# Nanobody design against a DUF1987 domain-containing protein

The target is a DUF1987 domain-containing protein from the Bacteroidota/Chlorobiota group.

Target sequence: MSEDLKIDGTEDSPTIELNAERGEIVISGRSLPEDAFSFYAPVMNWISSYISSPKSESVFIFKLEYFNTASAKQIFKIVGMANDLSKTHKVSVKWYYDEGDRDMLSSGERFSKLTNLPFEYIQN

Starting nanobody, numbered sequentially: QVQLQESGGGLVQAGGSLRLSCAASGTTSDFFMMGWYRQAPGKERELVASIYFDVLAKYADSVKGRFTISRDNAKNTVYLQMNSLKPEDTAVYYCAVSDDLLDADDEDNYYWGQGTQVTVSS

This is the structural model for those sequences.
Amino acid sequence: MSEDLKIDGTEDSPTIELNAERGEIVISGRSLPEDAFSFYAPVMNWISSYISSPKSESVFIFKLEYFNTASAKQIFKIVGMANDLSKTHKVSVKWYYDEGDRDMLSSGERFSKLTNLPFEYIQN
Amino acid sequence: QVQLQESGGGLVQAGGSLRLSCAASGTTSDFFMMGWYRQAPGKERELVASIYFDVLAKYADSVKGRFTISRDNAKNTVYLQMNSLKPEDTAVYYCAVSDDLLDADDEDNYYWGQGTQVTVSS
Repeated sequence: MSEDLKIDGTEDSPTIELNAERGEIVISGRSLPEDAFSFYAPVMNWISSYISSPKSESVFIFKLEYFNTASAKQIFKIVGMANDLSKTHKVSVKWYYDEGDRDMLSSGERFSKLTNLPFEYIQN
Repeated sequence: QVQLQESGGGLVQAGGSLRLSCAASGTTSDFFMMGWYRQAPGKERELVASIYFDVLAKYADSVKGRFTISRDNAKNTVYLQMNSLKPEDTAVYYCAVSDDLLDADDEDNYYWGQGTQVTVSS
């Protein structure tokens, strides 16, 4: 059973809140880490472990104010893992965006079109 | 400054197989999208297959089940395995890459290869 994982965000790195008992994966804030691969590695490891014995329903929540291209790759990998899980379990994605932030909304729509996951778009 | 080098095209009998390769050089970046387009004489260029990072592949309906796209990120190389080839697959095949997350389907933002001819005879 996966333990919960929490990483406190900074001005340039997001807050990570991963809860196995609730099936909740939350990524929030700004994502501009110097090394996106290294920053997200523990998140990837946690999600891989969670998926081996998941809850019947999982919710992936993205409350991102901004992310750079390197972070986009990591975020899309997470969405891909959610997509794979959705083949056998109930998975939903909540994608938050600020009013008028067409780029953030479009990024969510792009990821949704590339996967077959139902995204719920939530305006802050 | 990105250079794309395709290889693997040629002449093959219907029912045969070919494997296309496209190596990208002149960059250190991971591309969001790497893909293959094709253009037959008198037709518009069309998407054949695309792969987004190493996570998700998409295929044109006409090639599903016959073609497989893959990539080797360490070599910045994308491959297209083409099985059960038909005369209708005859075209020039172009490698395309993009590092633009929002406009990955906007061909104006792609880097393109020179193309490699695939000819499938009856």

All structures and binding effects here are computed predictions, not experimental measurements.

## 1. L56F+K58E

The predicted effect of L56F+K58E on affinity is detrimental. In the template, the best design so far, CDR2 residue L56 rests against target F76, L114 and T115. Its neighbor K58 contacts target L114 and hydrogen-bonds to the backbone of K113 and L114. The variant cannot be placed reliably, so either the added bulk or the charge reversal could be responsible. Neither is kept.

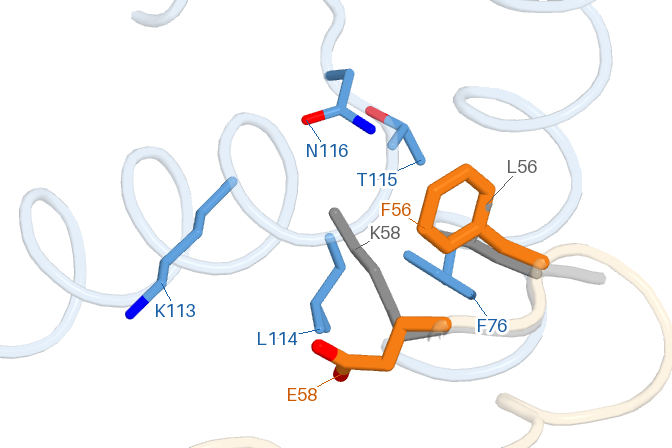
L56F+K58E near target F76, K113, L114 and T115, with old side chains gray, new ones orange and target residues blue. Here and below, any dashes link polar atoms that lie close in one sampled model; the text goes by what most predictions agree on, which may be fewer bonds.

## 2. Y52E

Y52E makes the nanobody bind worse in the model and is dropped. Y52, in CDR2, lies against target F76 and L114. No dependable pose emerges with glutamate, whose charge probably suits these nonpolar side chains poorly.

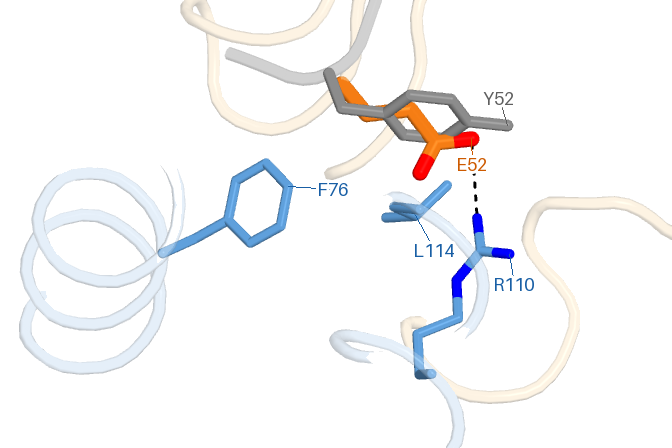
Y52E with target F76, R110 and L114.

## 3. L101W

L101W probably makes no real difference to predicted affinity. The CDR3 leucine contacts target F67 and F111, and tryptophan keeps both while reaching A72 and S107. There appears to be room for a ring, but the wider contact brings no advantage, so L101 stays.

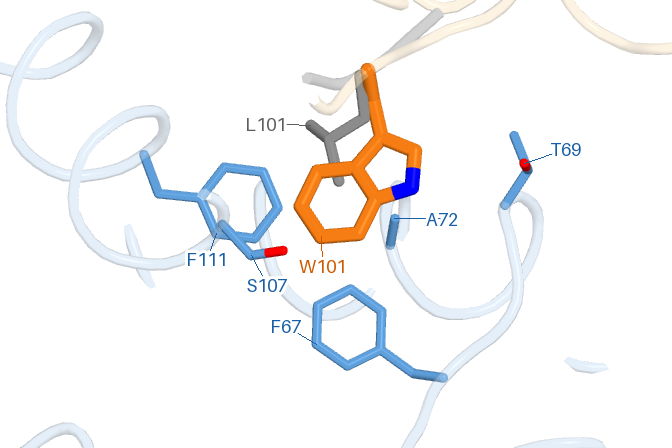
L101W with target F67, T69, A72, S107 and F111.

## 4. F32S+Y52G

With F32S+Y52G in place, the target is predicted to be engaged far worse than by the template. F32 in CDR1 and Y52 both cover target L114, and Y52 also meets F76. Removing both rings leaves no trustworthy pose, plausibly because so much hydrophobic surface is gone. Their separate costs are unknown, and both rings stay.

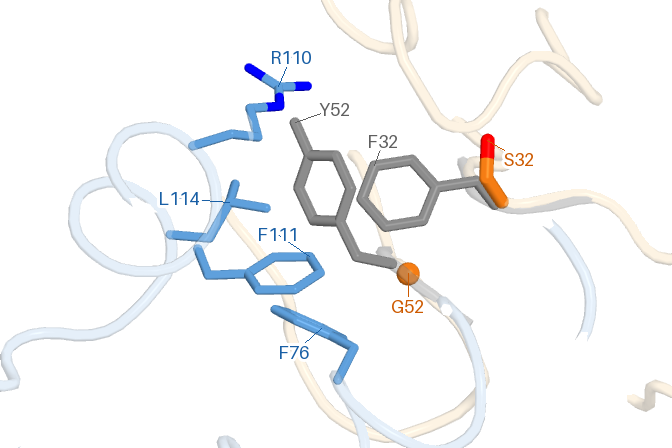
F32S+Y52G laid onto the earlier design's pose, with target F76, R110, F111 and L114.

## 5. F53W

Where F53W is made, predicted affinity climbs. Both rings at this CDR2 position contact target A72, K73 and F76, but the larger indole may cover that helical surface more fully. Elsewhere, binder F32 reaches target F76 and binder D54 forms a salt bridge with K77, while binder L101 leaves F67. This variant becomes the template.

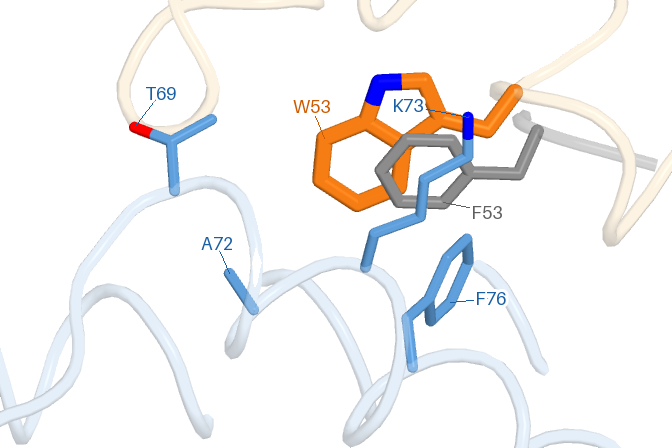
F53W with target T69, A72, K73 and F76.

## 6. L101Y

The computed effect of L101Y is beneficial, and it is carried forward. Leucine here contacts target F111 and makes a backbone hydrogen bond to R110. Tyrosine gives up that bond, keeps F111 and adds T69 and A72, while binder L56 picks up target T115. Since tryptophan was neutral on an earlier template, the gain may reflect tyrosine's particular shape and hydroxyl more than aromatic bulk.

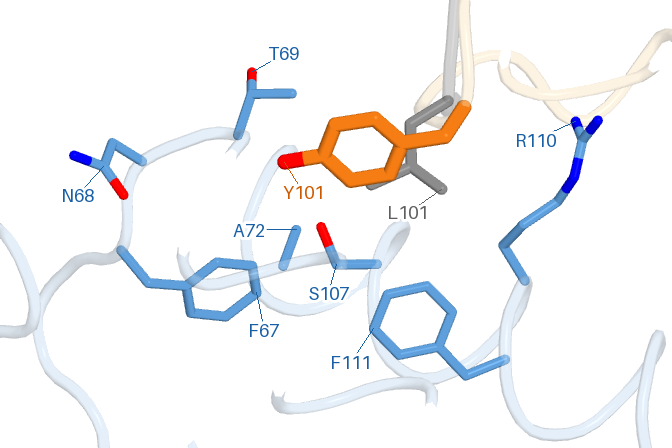
L101Y with target F67, T69, A72, S107, R110 and F111.

## 7. L56I+L102R

L56I+L102R makes the nanobody bind better in the model. Isoleucine retains leucine's contacts with target F76 and L114 but not T115. In CDR3, position 102 trades a contact with target S107 for a backbone hydrogen bond to R110. The salt bridge from binder D54 to target K77 disappears, so it seems dispensable. Neither mutation can be credited alone, and both enter the template.

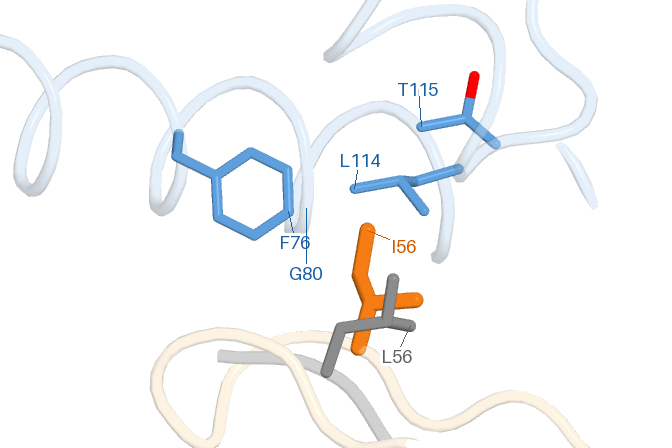
L56I with target F76, G80, L114 and T115.

## 8. R102E

R102E probably means a loss in predicted affinity. Glutamate keeps the backbone hydrogen bond to target R110 and also lies against that residue, but forms no salt bridge. Binder Y101 gains a backbone bond to R110 while losing target F111. That loss may matter, as may adding negative charge to an already acidic CDR3. R102 stays.

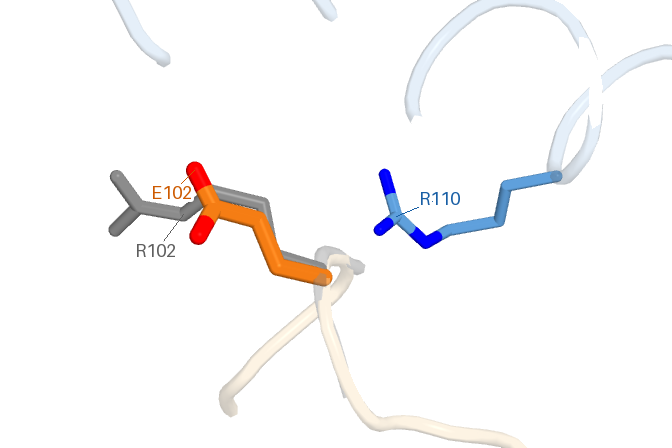
R102E with target R110.

## 9. Y52L

With Y52L in place, modelled engagement is worse than the template's. Leucine still meets target F76 and L114, but binder I56 slips off L114 and picks up T115, while binder K58 gains contact with L114. Hydrophobicity alone seems insufficient: tyrosine's broad ring may fit better and support its neighbors. Y52 is retained.

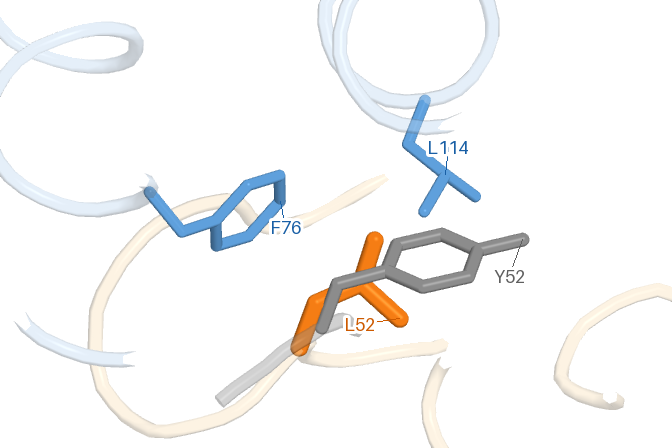
Y52L with target F76 and L114.

## 10. F32Y

Where F32Y is made, predicted affinity is preserved. Phenylalanine sits against target F76 and L114, whereas tyrosine only grazes R110 and L114. Binder Y101 gains contact with target T69 and a backbone bond to R110. Either this compensates or position 32 contributes little. The template keeps F32.

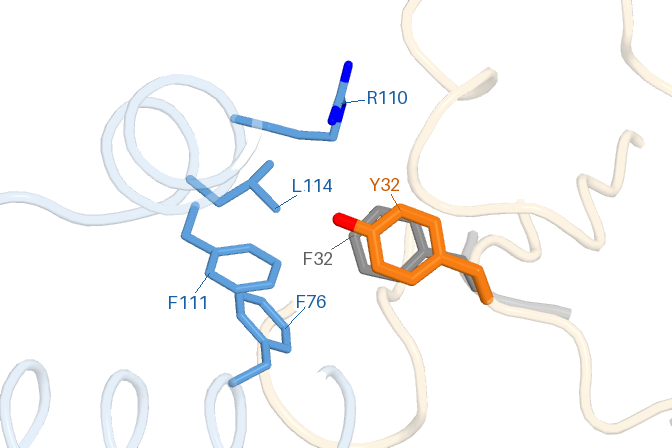
F32Y with target F76, R110, F111 and L114.

## 11. Y52K

The predicted effect of Y52K is strongly detrimental, and it is discarded. Lysine reaches target F76 and L114 as tyrosine does, but binder I56 again loses L114, and binder Y101 now meets R110. A flexible, charged chain is probably a poor substitute for a ring on this nonpolar patch.

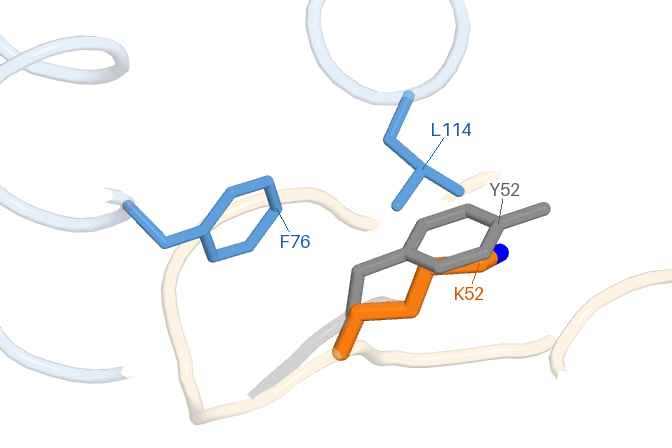
Y52K with target F76 and L114.

## 12. A104L

A104L makes the nanobody bind better in the model and joins the template. The CDR3 alanine has no lasting contact, whereas leucine reaches target R110, K113 and L114. It likely covers the aliphatic stems of the basic residues and extends the hydrophobic contact around L114. Binder R102 also settles against R110, while binder F32 leaves F76.

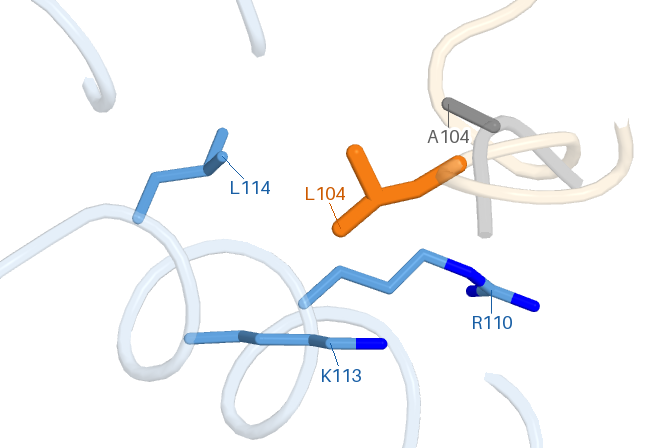
A104L with target R110, K113 and L114.

## 13. L104W

L104W probably makes no real difference to computed affinity. Tryptophan keeps leucine's contacts with target R110, K113 and L114 and adds a hydrogen bond to the R110 backbone. Binder F32 and Y101 gain contacts, while R102 no longer lies against R110. Leucine apparently supplies enough coverage already, and it stays.

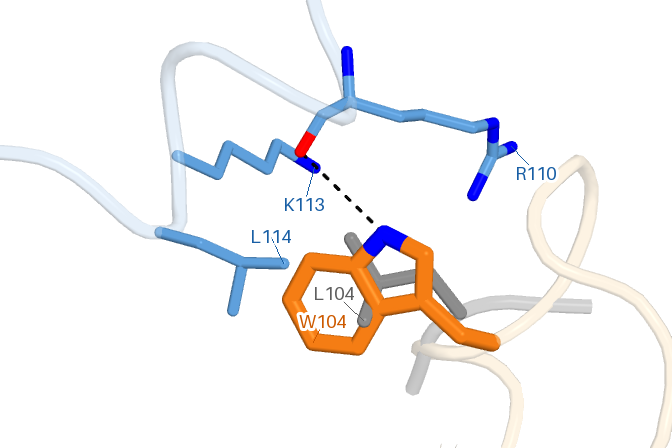
L104W with target R110, K113 and L114.

## 14. S98P+D99L

With S98P+D99L in place, predicted engagement is far worse than the template's. Neither CDR3 position contacts the target consistently, before or after. Yet binder Y101 loses target F111, and binder L104 loses K113 and L114. The pair may distort the loop that presents these side chains, though neither mutation is isolated. Both are dropped.

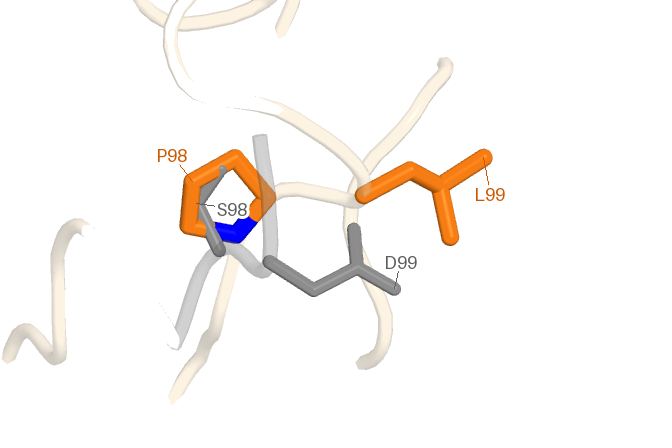
S98P+D99L, with no target residue close enough to be drawn.

## 15. I56T

Where I56T is made, predicted affinity slips. Isoleucine nestles against target F76 and L114, while threonine only brushes them, and binder Y52 also loses F76. Both side chains are beta-branched, so threonine's smaller size and polarity are the likely causes. I56 remains.

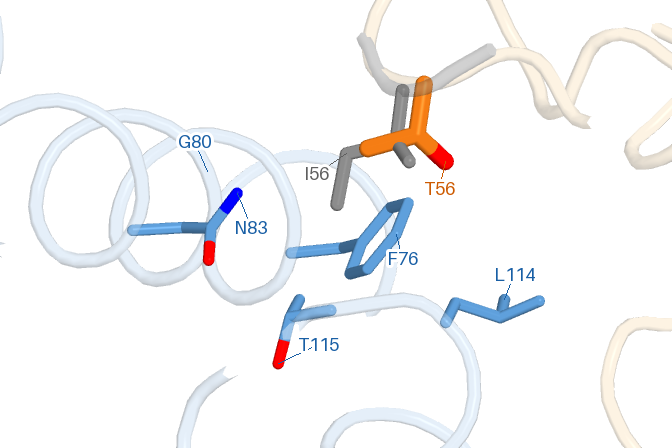
I56T with target F76, G80, N83, L114 and T115.

## 16. W53F

The computed effect of the reversion W53F is detrimental. Phenylalanine keeps target K73 and F76 but exchanges A72 for K77. Binder D30's salt bridge with K73 gives way to a backbone hydrogen bond, binder V55 shifts from K77 to G80, and binder R102 loses its bond to R110. The larger ring is thus favored on two different templates, and W53 stays.

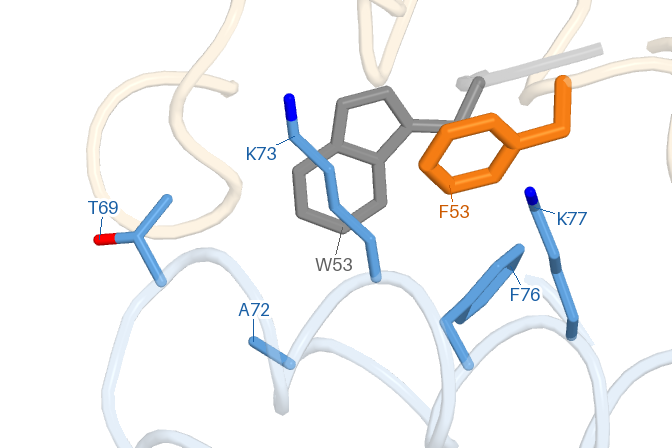
W53F with target T69, A72, K73, F76 and K77.

## 17. K58G

K58G makes the nanobody bind no differently in the model. In this template, K58 only skims target K113 and L114. Glycine makes no persistent contact, and binder I56 gains target G80. The lysine appears to contribute little here, and the template is unchanged.

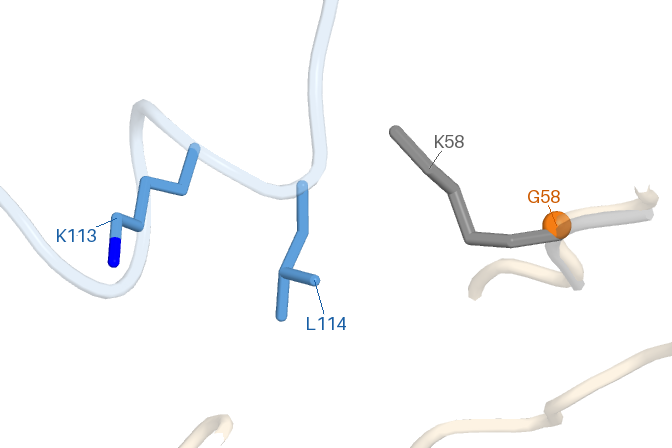
K58G with target K113 and L114.

## The best design and what the target wants

The best design is variant 12, carrying F53W+L56I+L101Y+L102R+A104L. It is predicted to bind far better than the starting nanobody, with a confidently modelled interface.

Final sequence: QVQLQESGGGLVQAGGSLRLSCAASGTTSDFFMMGWYRQAPGKERELVASIYWDVIAKYADSVKGRFTISRDNAKNTVYLQMNSLKPEDTAVYYCAVSDDYRDLDDEDNYYWGQGTQVTVSS

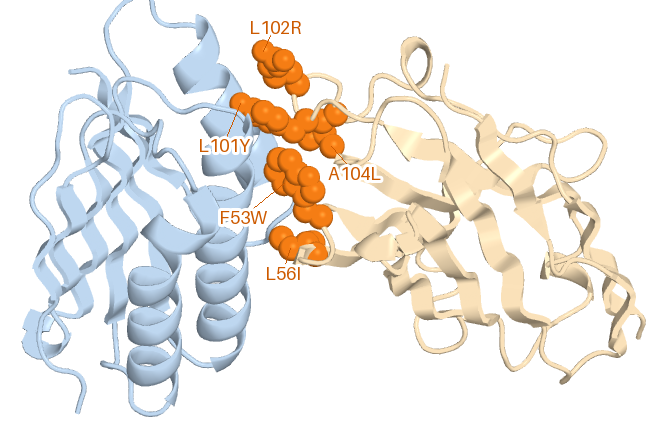
The whole final complex, with the target pale blue, the binder pale orange and side chains that differ from the start as orange spheres.

The predictions favor hydrophobic coverage of the target's helical surface around F76 and L114. In the binder's CDR2, that means tyrosine at 52 and a nonpolar side chain such as isoleucine at 56, each meeting both residues. Tryptophan at 53 spans target A72, K73 and F76, and binder V55 meets F76 and K77.

In CDR3, they favor tyrosine at 101 against target A72 and F111, and leucine or tryptophan at 104 across R110, K113 and L114. Arginine is preferred to glutamate at 102, despite the neighboring target R110. Binder D30 and D105 form salt bridges with target K73 and K113, though neither is tested by mutation. Binder position 32 tolerates tyrosine, and 58 tolerates glycine.

The predictions argue against charged or smaller residues at binder position 52, threonine at 56, phenylalanine at 53, and changing S98 and D99 together to proline and leucine, since residues away from the target may still hold the contacting loop in shape.